Reading a binder interface one change at a time: a minibinder on an allene oxide cyclase barrel-like domain

The target is an allene oxide cyclase barrel-like domain-containing protein from Pseudonocardiaceae, and the sequence shown may be one domain of it. The binder is a minibinder of 71 residues.

Target sequence: MKVQPWLVALALAGTLVGADHAGQRQATIELTAKRTLMSAPANIAVGAGFLSGGELTDGQGRAKVGEGFSHCGVLSVSVAVPPAVTTQCTSTFRLQEGELHLSGLREYRSIAGGFEPTAMAVTGGTGKYSTARGEAKVTRVTAADRADVGYRFTITLTD
Starting binder sequence: DRIVFHFRGSYLPIRAPLPERPRSREELDRAIERVLRNFYMDPSVTLDDFEGVEIDYDPERNIAYVRIRRK

Structure prediction before any mutation:
């Protein structure tokens, strides 16, 4: 009486779940970014631009899956000491199956420490990601007192 | 070409541009300090704020290798 076609379905669902491409075609892609490139503007003022870039690994940090690059422009500098700097950034994540494109604001208390946790829009992409839309939540994965900066991007696609 | 910073305890180096060849060690030091001031967003930063500073400059490639730790 407890017999179920569900036992067979679970075996088949196991193969279907195994085909589920976590972080690919489904809702969520998880990446770790480690910053290895940073341009430094001559001064931190409204209109100044800078670049950052780094290595992308999977969400477990075990394998390189691509590279990421950001172009940021300073929009405002607060009157605090030290100031908070708000930037508008665009990012391109070059992955094996195409690019993801992101856009959003980032707040810096220091460039050395990296930007504060934030959200970025997924504005599109190329290749596998040509119709991608969604949101990335971005948090730090590096201790605040370390010179190396890492971020965890949790990207939820809505297509 | 570039300045390559190796911060003690970091896994990967951080690169910043060095667009012009410095004409002296003093010019190189000033270029490195400028990057550090902007990186920390602190105009008071100098090389004296760091310890274990080792600077190795390759004039043929215009690359400075800077090993460093914040005090």

The site on the target combines strands and loops. The strand residues are R35 to P41, G49 to L51, A84, V85 and Y108. The loop residues are A42 to I44, P83, R109 to A112 and D145 to D148. Much of this surface is greasy, with charge at R35, R109, D145, R146 and D148.

Structures and outcomes alike are computed: models generated the interfaces, and scoring them predicted the effects on binding. Nothing here was measured. Each step changes the parent sequence, meaning the best design so far, and a change is kept only if it is predicted to improve on that parent.

1. Could G52D boost the avidity of the binder for the target? Yes, it is predicted to boost binding, and D52 joins the parent sequence. Position 52 is in a binder loop. The starting design has no confidently modelled pose, so there is no earlier contact to compare, and D52 itself has no steady target contact. The contacts leave the gain unexplained.

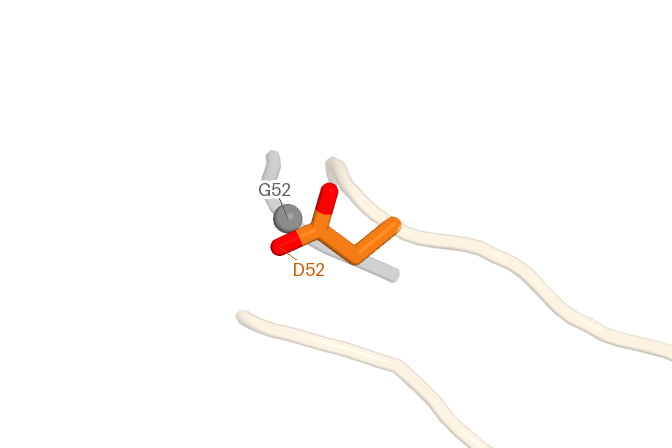
The G52D change in the binder, with the old side chain in gray and the new one in orange; target residues would be blue, but none is close enough to be drawn. Only one of the repeated predictions is pictured each time, with dashes for its possible hydrogen bonds; the description keeps to bonds found in a majority of the models.

2. What does S10L/P17K/N38K do to affinity for the target? It is predicted to lower it, and by a lot, so the parent sequence stays. In the parent, loop residue S10 hydrogen-bonds to target D148, strand residue P17 packs against A42, and helix residue N38 hydrogen-bonds to the backbone of A42 while packing on N43 and I44. The variant has no reliable pose, so none of these contacts can be counted on. Two added lysines may suit such a greasy patch poorly, though the three changes can't be separated.

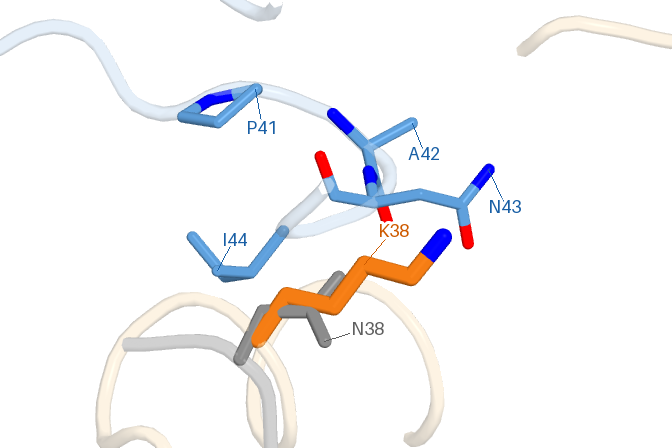
N38K, with the variant laid onto the earlier design's pose, near target residues P41, A42, N43 and I44.

3. Does I3V improve the affinity of this binder? No, affinity is predicted to drop, and the parent sequence stays. Position 3 is in the binder's first strand, where I3 has no steady target contact. The variant yields no trustworthy pose. Valine is only slightly smaller than isoleucine and just as greasy, so neither chemistry nor contacts account for the drop.

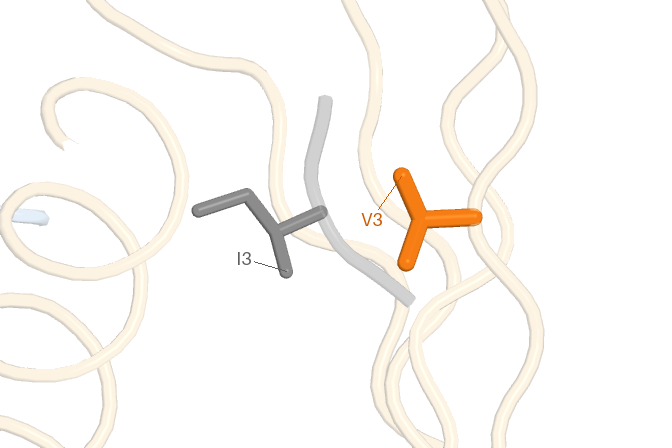
I3V, with the variant laid onto the earlier design's pose; no target residue is close enough to be drawn.

4. Could I3V/P13E/D29Y boost the binder's avidity? Yes, it is predicted to boost binding, by a large margin, and all three changes enter the parent sequence. The pose shifts. V3 now pairs backbone to backbone with A40 and packs on A42, while R2 gains hydrogen bonds to S39 and its backbone and packs on A40. Strand residue 13 loses its backbone pairing with M38, and helix residue 29 has no steady contact before or after. I3V alone fared worse in the previous step, so the gain depends on the company it keeps, but which partner matters is unresolved.

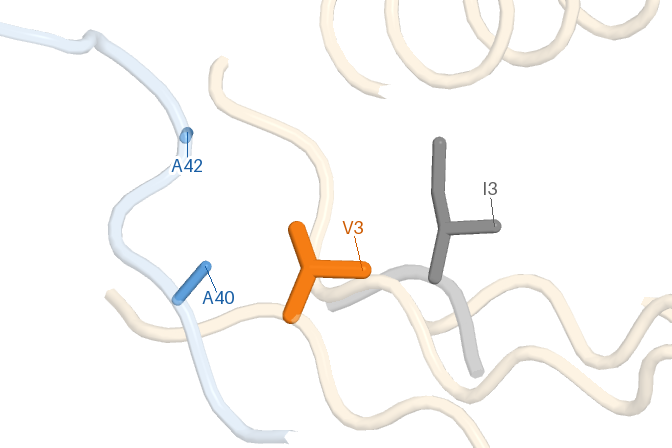
I3V, with the old binder laid onto the new pose, near target residues A40 and A42.

5. What does S10Q/Y11M/N38F do to affinity for the target? It is predicted to lower it, and the parent sequence stays. Residues 10 and 11 only graze the loop around A147, before and after. The clearer difference is at 38: asparagine's hydrogen bond to the backbone of A42 gives way to phenylalanine packing on A40, A42, I44 and I111. Perhaps the extra greasy contact doesn't repay the lost polar one, but the changes came together.

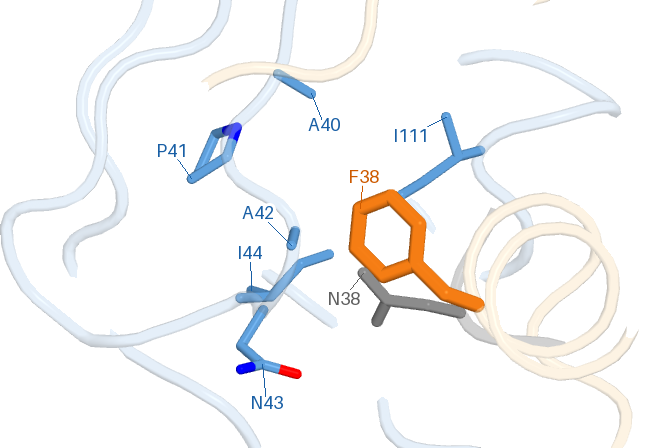
N38F, near target residues A40, P41, A42, N43, I44 and I111.

6. Does R2E/F7N improve the affinity? No, affinity is predicted to drop sharply, and the parent sequence stays. Both positions are in the first strand. E2 keeps a hydrogen bond to S39 but loses those to the backbones of S39 and G49, along with the packing on A40. N7 keeps its backbone pairing with T36 and gains a hydrogen bond to the backbone of A147, yet gives up packing on R35, L37, M38 and D148. Asparagine is smaller and more polar than phenylalanine, which probably costs contact, though R2E may share the blame.

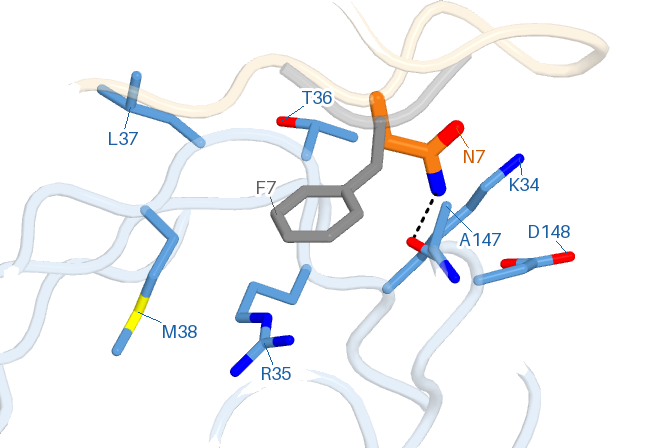
F7N, near target residues K34, R35, T36, L37, M38, A147 and D148.

7. Could L12A/F39M boost avidity for the target? Yes, it is predicted to boost binding, and both changes enter the parent sequence. Strand residue 12 only grazes A147 either way. Helix residue 39 keeps its backbone pairing with I111 and A112, but its side chain moves from packing on those two to packing on A42 and I44. G9 also gains backbone pairing with D148. Methionine's slim, greasy side chain may suit this spot better than a phenylalanine ring, but L12A isn't tested separately.

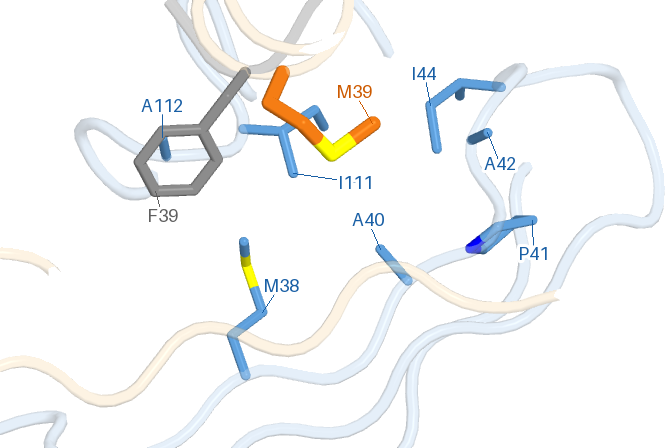
F39M, near target residues M38, A40, P41, A42, I44, I111 and A112.

8. What does R2W/M39F/M41A do to affinity? It is predicted to lower it greatly, and the parent sequence stays. W2 swaps arginine's hydrogen bonds for packing on S39, A40, P41, G49 and L51. F39 returns to packing on I111 and A112. Loop residue M41, which spans P83, A84, V85, Y108, R109, S110 and I111, shrinks to an alanine touching only S110. That loss of size is a likely contributor, but it can't be singled out.

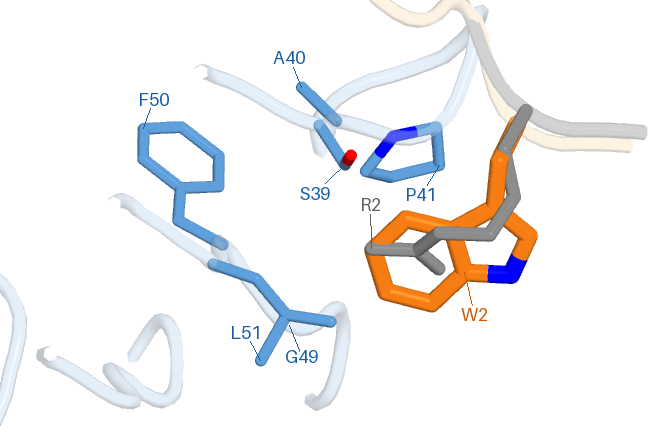
R2W, near target residues S39, A40, P41, G49, F50 and L51.

9. Does R2Y improve the affinity of this binder? No, affinity is predicted to hold steady, and the parent sequence stays. Arginine's hydrogen bonds to S39 and to the backbones of S39 and G49 disappear, while Y2 packs on S39, A40 and P41. Aromatic packing seems able to make up for the lost polar contacts here.

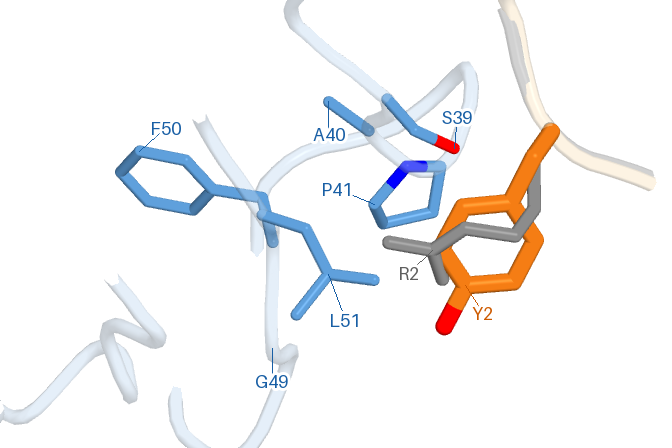
R2Y, near target residues S39, A40, P41, G49, F50 and L51.

10. Could F7H boost the binder's avidity? No, it is predicted to weaken binding, and the parent sequence stays. H7 keeps the backbone pairing with T36 and adds a hydrogen bond to the backbone of A147, but no longer packs on R35, M38 or A147. G9 loses its backbone pairing with A147 and D148, and F5 its packing on M38. Histidine is more polar than phenylalanine, which may make it a weaker fit for this packing role.

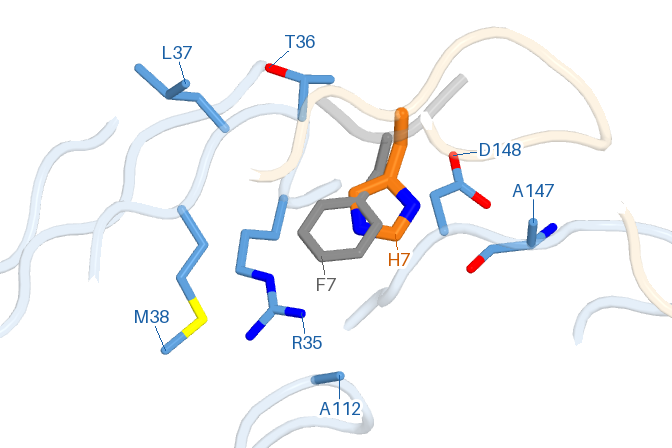
F7H, near target residues R35, T36, L37, M38, A112, A147 and D148.

11. What does D1I/R2E/S10M do to affinity for the target? It is predicted to lower it greatly, and the parent sequence stays. The variant has no dependable pose, so arginine's contacts with S39, A40 and G49 can't be counted on. D1 and S10 make only light contact in the parent. R2E reverses a charge, a plausible part of the trouble, but the three changes are entangled.

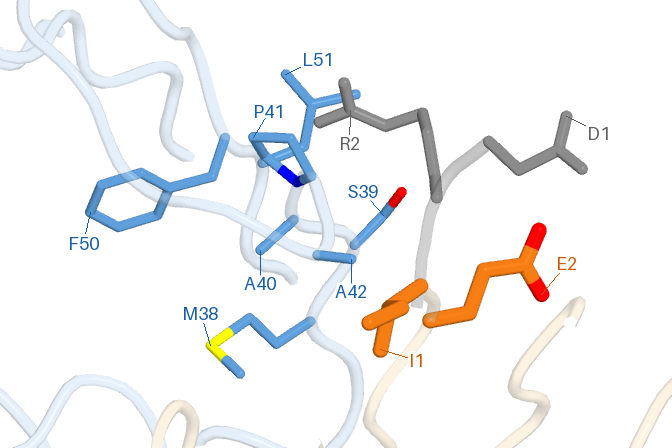
R2E and D1I, with the variant laid onto the earlier design's pose, near target residues M38, S39, A40, P41, A42, F50 and L51.

12. Does D1N/G9F/Y11R improve the affinity? No, affinity is predicted to drop sharply, and the parent sequence stays. The binder takes up a different pose. Loop residue G9 loses its backbone hydrogen bonds with A147 and D148, and F9 merely packs on A147. Residues 1 and 11 lose what light contact they had. A bulky side chain in place of glycine may not fit this close contact, though the other changes could contribute.

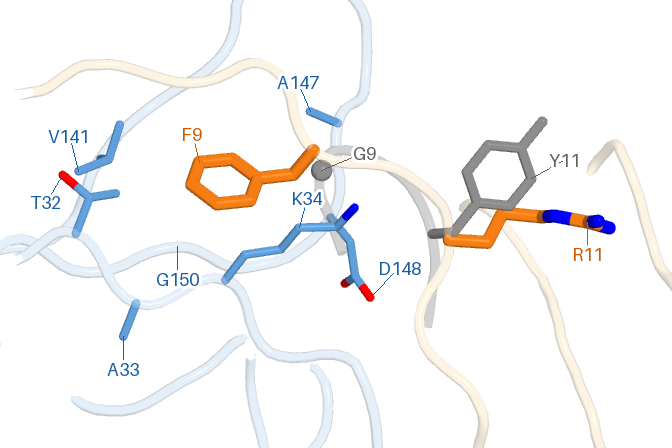
G9F and Y11R, with the old binder laid onto the new pose, near target residues T32, A33, K34, V141, A147, D148 and G150.

13. Could V4I/F5Y/F7N boost avidity? No, it is predicted to weaken binding, and by a lot, so the parent sequence stays. I4 packs on S39, a small gain. Y5 keeps its pairing and packing with M38 but loses A112. N7 still pairs with T36 and bonds to the backbone of A147, but its packing shrinks to D148. M39 also loses A42 and I44. Again, a small polar side chain at 7 probably gives up too much contact, though the changes aren't separated.

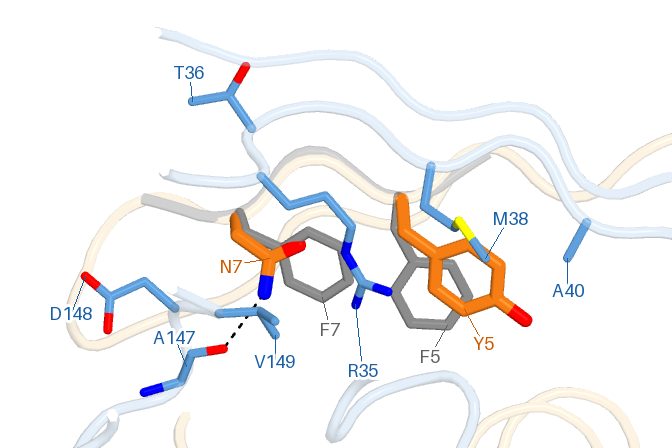
F7N and F5Y, near target residues R35, T36, M38, A40, A147, D148 and V149.

14. What does D1W/R2T do to affinity? It is predicted to lower it greatly, and the parent sequence stays. Neither W1 nor T2 has a steady target contact. The pose shifts, and V3 and F5 lose their backbone pairing with A40 and M38. Threonine is shorter than arginine and uncharged, so it may be unable to replace arginine's reach, but D1W came with it.

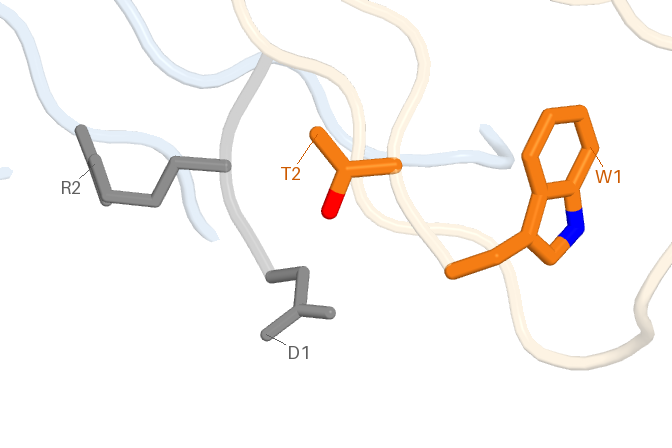
R2T and D1W, with the old binder laid onto the new pose; no target residue is close enough to be drawn.

15. Does F7L improve the affinity of this binder? No, affinity is predicted to drop sharply, and the parent sequence stays. This change stands alone. L7 keeps the backbone pairing with T36 but packs only on K34 and T36, losing R35, M38, A147 and D148. G9 loses its backbone pairing, and new contacts from Y40 and F50 to R146 don't compensate. Leucine is greasy but smaller and not aromatic, which suggests that greasiness alone isn't enough.

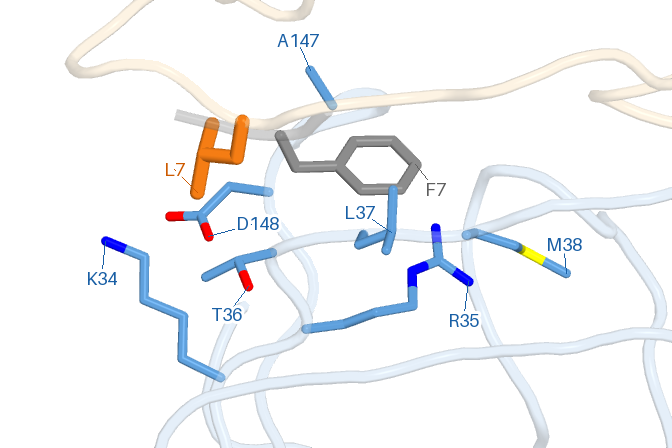
F7L, near target residues K34, R35, T36, L37, M38, A147 and D148.

16. Could F7Y/Y11K/N38D boost the binder's avidity? No, it is predicted to weaken binding, by a large margin, and the parent sequence stays. Y7 gains hydrogen bonds to R35 and the backbone of A112 but loses packing on M38 and A147. D38 loses asparagine's hydrogen bonds to N43 and the backbone of A42. K11 has no steady contact. The added charge at 38 may be part of the problem, but no single change can be blamed.

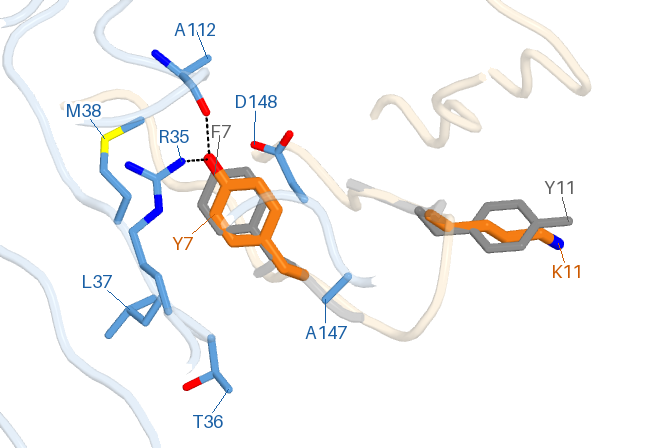
F7Y and Y11K, near target residues R35, T36, L37, M38, A112, A147 and D148.

The overall best is therefore the parent sequence set in step 7, carrying G52D, I3V, P13E, D29Y, L12A and F39M. It is predicted to bind far better than the starting design, and its modelled interface is confident.

Final binder sequence: DRVVFHFRGSYAEIRAPLPERPRSREELYRAIERVLRNMYMDPSVTLDDFEDVEIDYDPERNIAYVRIRRK

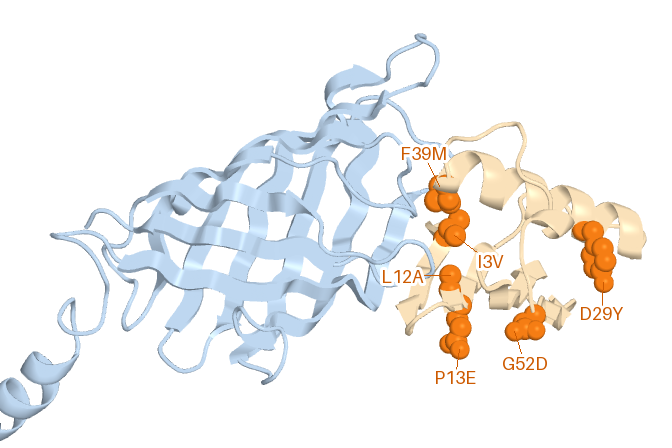
The whole final complex, with the target in pale blue, the binder in pale orange and the side chains that differ from the start as orange spheres.

What does this target want from a binder? The predictions favor a first strand that pairs with the target's strand from T36 to A40 through V3, F5 and F7. Position 7 carries the clearest lesson: keep phenylalanine. Histidine and leucine each lose when tried alone, and asparagine and tyrosine lose in company. Position 2 wants reach, from either arginine's hydrogen bonds or tyrosine's packing; glutamate, threonine and tryptophan appear only in losing combinations.

At position 9, glycine looks worth keeping for its backbone bonds to A147 and D148, though its one replacement came with other changes. At 38, asparagine suits the A42 to N43 loop, and lysine, phenylalanine and aspartate all sit in losing sets. Methionine is favored at 39, against A42 and I44, and at 41, across P83 to V85 and Y108 to I111, though neither was tested alone. Avoid trading these contacts for small or charged side chains. The predicted benefits of G52D and of the three changes made in step 4 are not explained by contacts of their own, apart from V3's.